# Mutating a minibinder against a Rhizobium lysozyme inhibitor domain

An isoleucine on an exposed strand sits at the centre of this site, with three side chains of the starting binder gathered around it. The target is a C-type lysozyme inhibitor domain-containing protein from an unclassified Rhizobium.

Target sequence: MKCIATAISLTLSSLMALPALAENGTVPLQSKDKIERKRVSYDCGAAGRLAVVYVNADPNFLAIVPLPSQPQPTIFVSVLSGSGARYAAGKYVWWTKGPSANLYDTTAGDSAAPTLTCTEVK

Starting binder, 63 residues: SQRLEIDFPFPPDQEAYAREYLEESSRNLRENLAGRLESLRSEARRDPRTGRISVTFFLVLRN

Modelled complex:
Amino acid sequence: MKCIATAISLTLSSLMALPALAENGTVPLQSKDKIERKRVSYDCGAAGRLAVVYVNADPNFLAIVPLPSQPQPTIFVSVLSGSGARYAAGKYVWWTKGPSANLYDTTAGDSAAPTLTCTEVK
Amino acid sequence: SQRLEIDFPFPPDQEAYAREYLEESSRNLRENLAGRLESLRSEARRDPRTGRISVTFFLVLRN
Repeated sequence: MKCIATAISLTLSSLMALPALAENGTVPLQSKDKIERKRVSYDCGAAGRLAVVYVNADPNFLAIVPLPSQPQPTIFVSVLSGSGARYAAGKYVWWTKGPSANLYDTTAGDSAAPTLTCTEVK
Repeated sequence: SQRLEIDFPFPPDQEAYAREYLEESSRNLRENLAGRLESLRSEARRDPRTGRISVTFFLVLRN
């Protein structure tokens, strides 16, 4: 039984030209390519441990702070600081200096103790 | 401009709380970023397989 189907020369010269890269070969210059995230653990004494994520999207800086009274972290935004780094969210300020980090309630008066007193854990 | 995406998970039974968190966080972001914020979009989505809720913030920040 001789059934020979002559295959057509569909020459797809799909050369390497090819590999039309999925994204058309462009790389965003202003996208997330300059964003850094750093996770820092703190010992806050009686409040326990907090894991804070710092987002460096220079010139924009955020701190994602899991406040003990809240089920999800609060997103703090950097503000001007003469010493250390300050981040604000509503009435709260998260203020870091080296390994130290404190939470302040700005409605609590000038001499109020920090709401949290924390120290970085290695 | 810079684009950030920040996501927070919630248990399936906390939809009302997740939506409250979305609104409060959005308000704080707009207030504190002020002129540094080009746009903010936020959403709460339920995963149809697990029922867990994700609250996501899409930020576009000025350089």

Every structure here is predicted and every binding outcome is inferred from those models, with nothing measured. Each trial is compared with the parent, the best design so far.

## Trial 1: I6L/P9E

On the binder's first strand, Ile6 grazes target Leu62, Ile64 and Ile75, while Pro9's backbone hydrogen-bonds to target Gln72. The modelled interaction gets stronger, and both mutations are kept. Leu6 packs against Ile75 and Glu9 retains the backbone bond. Leucine's shape may suit this hydrophobic patch better, though either mutation could be responsible.

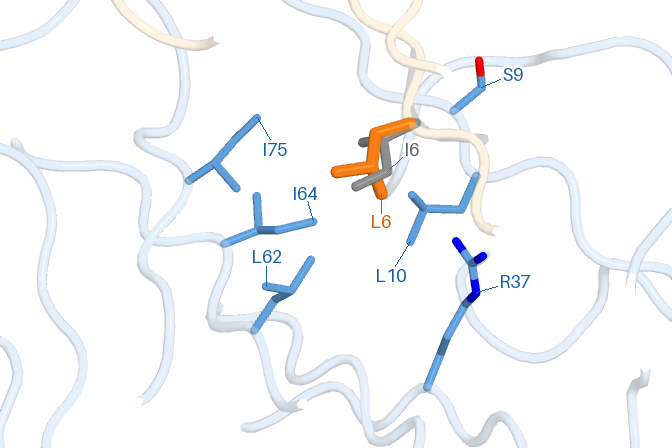
I6L near target Leu62, Ile64 and Ile75, with the old side chain gray, the new one orange and target residues blue. Each close-up shows one of several predicted models, with close polar atoms joined by dashes; only those that persist from model to model count as bonds in the text.

## Trial 2: F57H

Binder Phe57, on the third strand, rests against target Ile75. Histidine is predicted to impair binding severely. It hardly reaches Ile75, suggesting that a smaller, more polar ring covers this hydrocarbon side chain poorly.

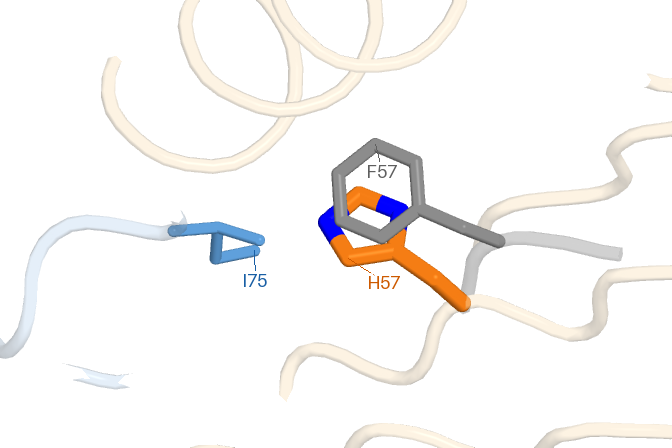
F57H beside target Ile75.

## Trial 3: Q2G/R36S

Binder Gln2 hydrogen-bonds to target Asn60 and the backbone of Ala57 and Asp58. Arg36, in a binder loop, bonds to target Ser78's backbone. This variant is a far poorer predicted binder. Those bonds disappear, and new contacts from binder Ser36 and Leu33 to Asn60 apparently cannot compensate.

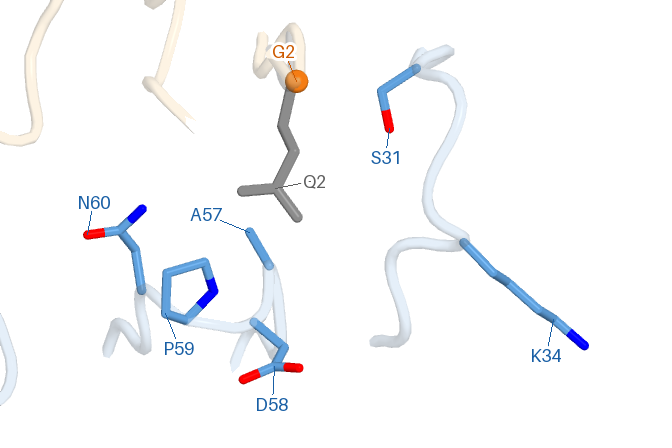
Q2G near target Ala57, Asp58 and Asn60.

## Trial 4: N32H

Asn32, on the binder's helix, lies against target Val77 and Ala88. The mutation is predicted to improve binding and joins the parent. In a shifted pose, His32 also touches target Ala89 and bonds to Gly90's backbone, while binder Asn28 reaches Ala89. The ring probably helps by combining a broader packing surface with hydrogen bonding.

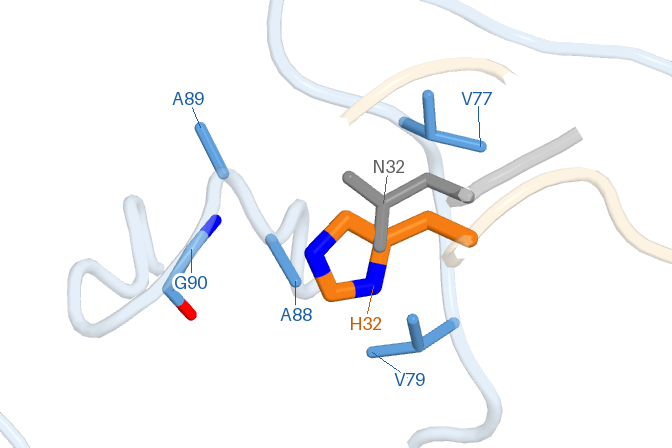
N32H beside target Val77, Ala88, Ala89 and Gly90.

## Trial 5: R62S/N63V

At the binder's tail, Arg62's backbone bonds to target Asn60, and Asn63 brushes target Pro59. Predicted binding is about the same, so the parent stays. The pose shifts and Val63 packs against Pro59 without evident benefit. Ser62 keeps the bond, which needs only the backbone.

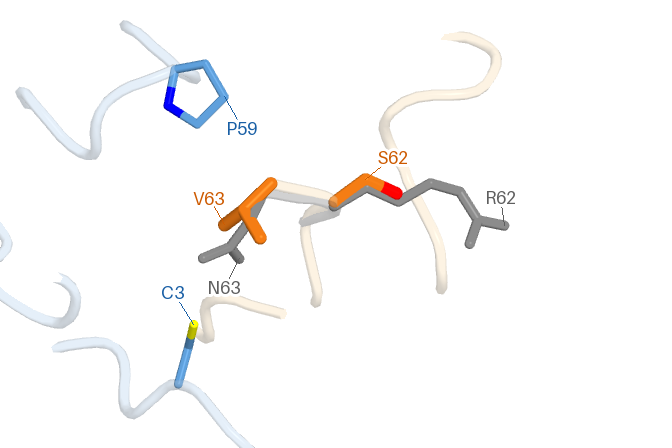
R62S/N63V with target Cys3 and Pro59.

## Trial 6: F10P/F57L

Binder Phe10 contacts target Gln72, and binder Phe57 covers target Ile75. The modelled interaction gets much weaker. Both replacements only skim their partners, and binder His32 and Arg36 lose their bonds to the target backbone. Lost aromatic packing is a plausible cause, although proline could also distort the strand.

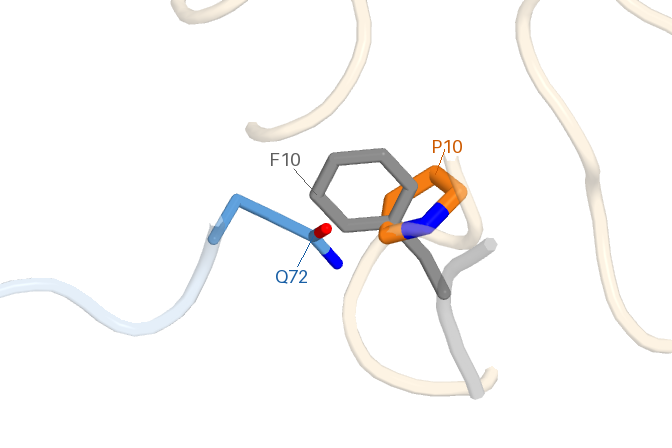
F10P beside target Gln72.

## Trial 7: F8N/R36A

Binder Phe8 sits on target Ile64, Pro73 and Ile75, while binder Arg36 bonds to target Ser78. The pair is predicted to be very harmful. Both new residues make only glancing contact, and binder Gln2 loses its hydrogen bonds. Asparagine is probably too small and polar for the patch, and alanine cannot replace arginine's bond.

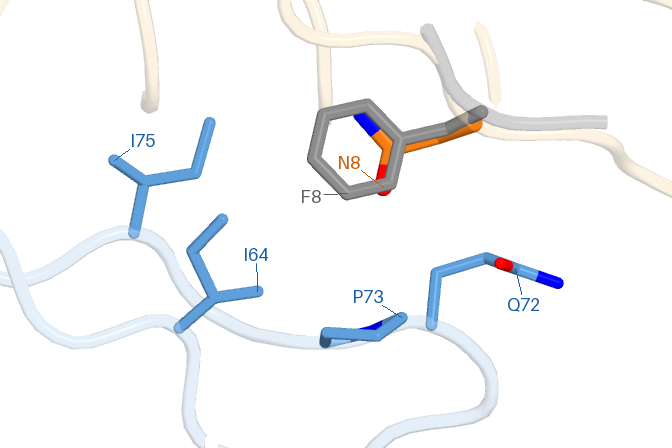
F8N near target Ile64, Gln72, Pro73 and Ile75.

## Trial 8: D7N/H32N

Binder Asp7 touches target Lys2, and binder His32 engages target Val77 and Ala88 through Gly90. The result is a poorer predicted binder. The pose shifts, leaving Asn7 without a steady partner. Asn32 bonds to Ala88's backbone, but the Ala89 and Gly90 contacts vanish. Undoing trial 4 likely explains at least part of the decline.

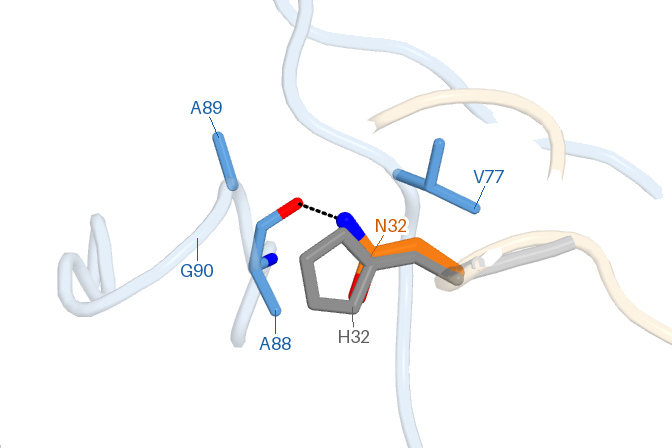
H32N beside target Val77, Ala88, Ala89 and Gly90.

## Trial 9: Y17A/E24T

On the binder's helix, Tyr17 leans on target Pro71, while Glu24 has no consistent target contact. Together the mutations are predicted to be helpful, and both carry forward. Neither new residue holds onto the target, so the contacts do not explain the gain.

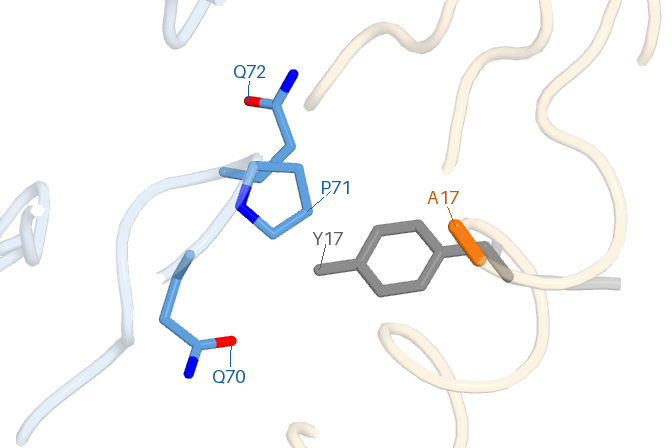
Y17A near target Gln70, Pro71 and Gln72.

## Trial 10: D7L/F10T

In this parent, Asp7 has no steady partner, and Phe10 lies across target Pro71 and Gln72. The modelled interaction weakens. With the pose shifted, Leu7 grazes target Gly25, Thr26 and Pro28, and Thr10 keeps only Gln72. Threonine may be too short to cover that loop, though its effect is not isolated.

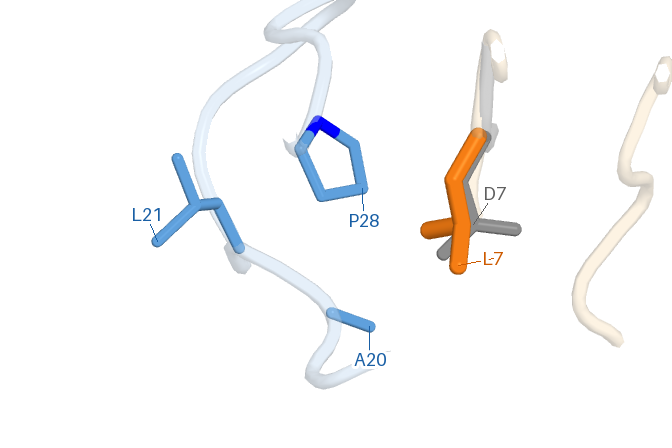
D7L with target Ala20, Leu21 and Pro28.

## Trial 11: D7W/F8Y

Binder Asp7 is unengaged, whereas its neighbour Phe8 contacts target Ile64, Gln72, Pro73 and Ile75. These mutations are predicted to impair binding. The pose moves, Trp7 brushes target Gly25 and Thr26, and Tyr8 trades both isoleucines for Gly25. The added hydroxyl may fit the nonpolar patch badly, though tryptophan's bulk could contribute.

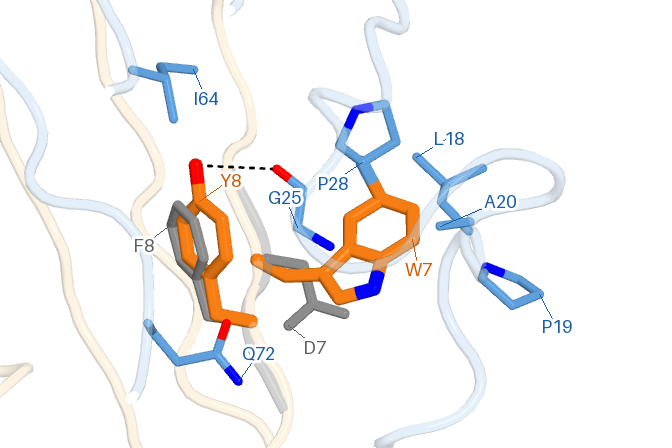
D7W/F8Y with target residues including Gly25, Ile64 and Gln72.

## Trial 12: E9Q/S25R

Binder Glu9 bonds through its backbone to target Gln72, and Ser25, on the binder's helix, just reaches target Ile75. Predicted binding becomes far weaker. No reliable pose emerges, so new contacts cannot be read. One possibility is that a long, charged arginine crowds the packing around Ile75.

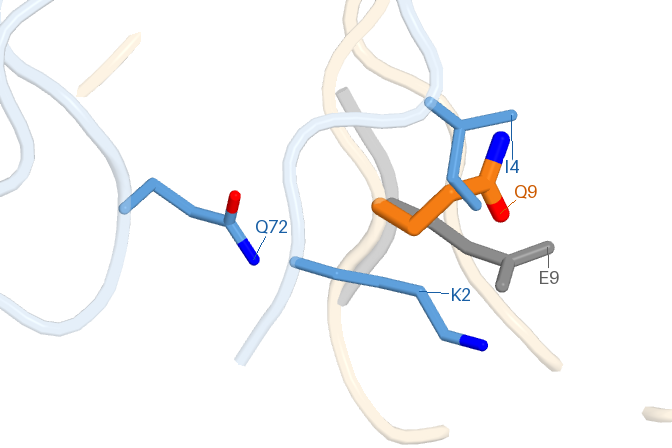
E9Q laid onto the parent's pose, with target Lys2, Ile4 and Gln72.

## Trial 13: Q2E

Binder Gln2 hydrogen-bonds to target Ala57, Asp58 and Asn60. Glutamate is predicted to be harmful. It loses those bonds and lies near target Asp33, where the two negative charges probably repel.

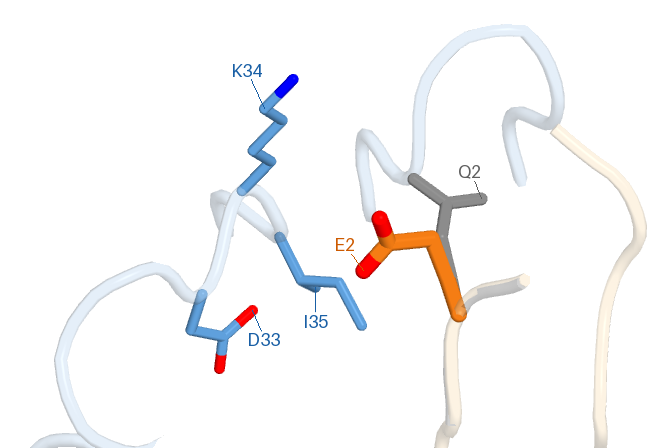
Q2E near target Asp33, Lys34 and Ile35.

## Trial 14: Q2E/E9Q

The parent's Gln2 has those same bonds, and its Glu9 backbone bonds to target Gln72. The double mutant is a poorer predicted binder. In a shifted pose, Glu2 again approaches target Asp33, the likely problem. Gln9 keeps its backbone bond, which points suspicion toward S25R in trial 12.

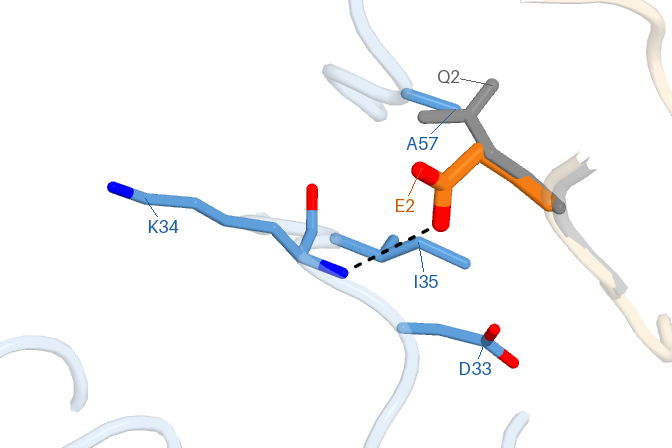
Q2E near target Asp33, Lys34, Ile35 and Ala57.

## Trial 15: P11E

Pro11 sits in a binder loop with no lasting target contact. The mutation is predicted to be harmless but brings no gain, and the parent stays. Glu11 is equally unengaged, which probably explains the tolerance.

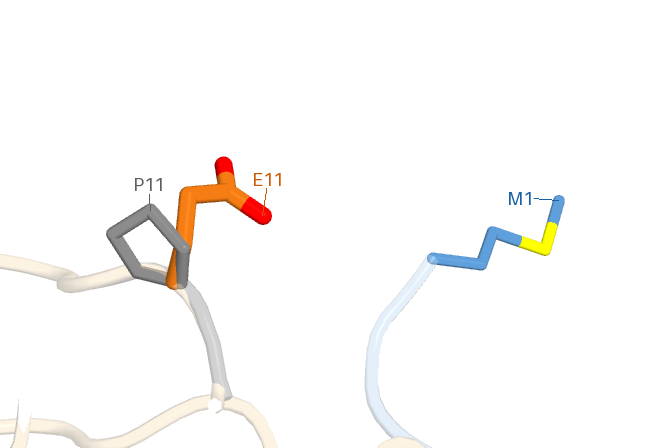
P11E with target Met1.

## Trial 16: Q2S

This mutation shortens binder Gln2, the partner of target Ala57, Asp58 and Asn60. The modelled interaction holds about level, and the parent is retained. Ser2 merely grazes target Ile35 and Ala57, so glutamine's bonds appear dispensable. That favors charge as the explanation for Q2E, and suggests that trial 3 suffers from glycine's flexibility or the loss of binder Arg36.

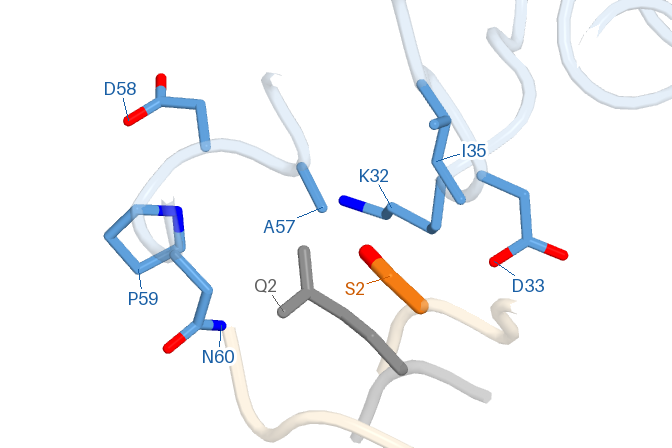
Q2S near target Ile35, Ala57, Asp58 and Asn60.

## Trial 17: F8V/Y21V

Binder Phe8 covers the patch around target Ile64 and Ile75. Binder Tyr21 packs against target Gln72 and bonds to Pro73's backbone. The pair is predicted to impair binding greatly, and the complex cannot be placed with confidence. Valines presumably lack the reach of these rings, but the two effects cannot be separated.

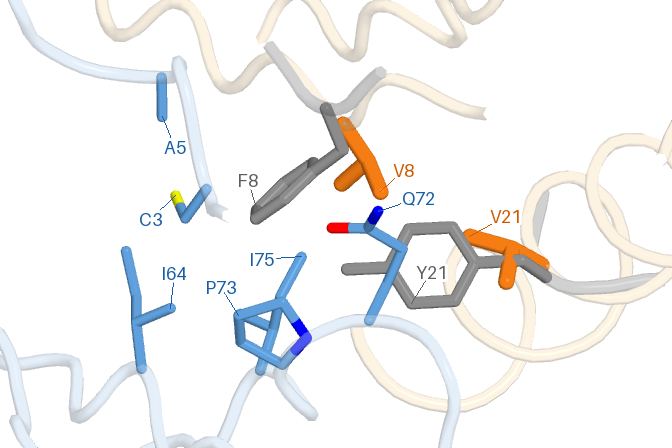
F8V/Y21V laid onto the parent's pose, near target Ile64, Gln72, Pro73 and Ile75.

## Trial 18: R62Q

Binder Arg62 meets target Asn60 through a backbone hydrogen bond. Predicted binding is essentially unchanged, and the mutation is not kept. Gln62 preserves the bond, as serine does, suggesting that the side chain matters little.

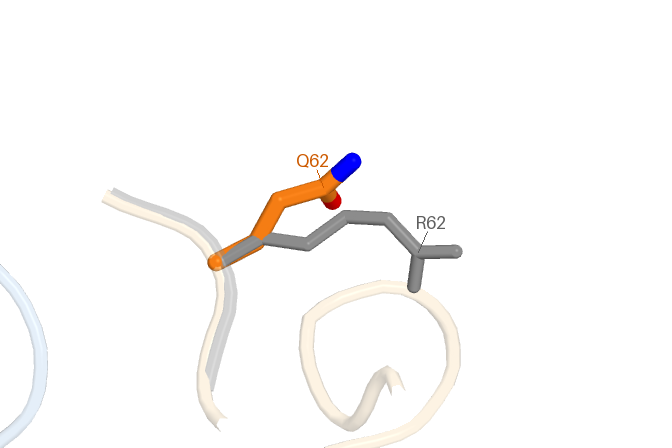
R62Q, with no target residue close enough to draw.

## The resulting design

The best design is the trial 9 variant, carrying I6L/P9E/Y17A/E24T/N32H. It is a far better predicted binder than the start, and its interface is modelled with confidence.

Final sequence: SQRLELDFEFPPDQEAAAREYLETSSRNLREHLAGRLESLRSEARRDPRTGRISVTFFLVLRN

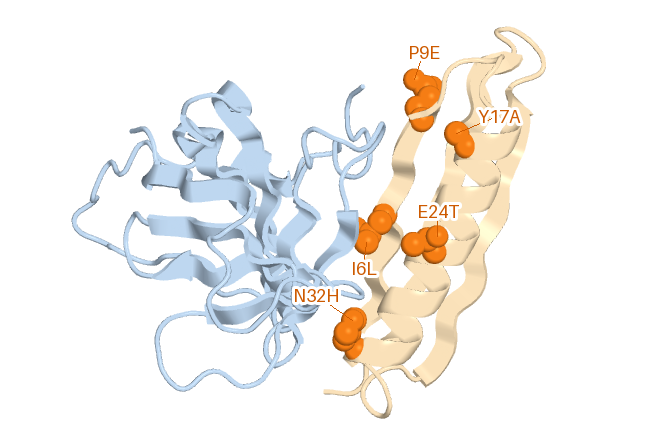
The final complex, with the target pale blue, the binder pale orange and the mutated side chains as orange spheres.

## What this target wants

The predictions favor hydrophobic cover for target Ile75, supplied by binder Leu6, Phe8, Leu29 and Phe57, with the most direct evidence for Phe57. They also favor aromatic binder residues Phe10 and Tyr21 along the target's Pro71 to Pro73 loop, although both are tested only in paired mutations.

At binder position 32, they prefer histidine, which packs against target Val77, Ala88 and Ala89 while bonding to Gly90. Binder Arg36, reaching target Ser78's backbone, is probably worth keeping too. Binder positions 11, 62 and 63 tolerate the replacements tried, and position 2 accepts glutamine or serine.

The models argue against a negative charge at binder position 2, against shrinking the aromatics at 8, 10, 21 and 57 or making them more polar, and, tentatively, against a bulky charged residue at 25.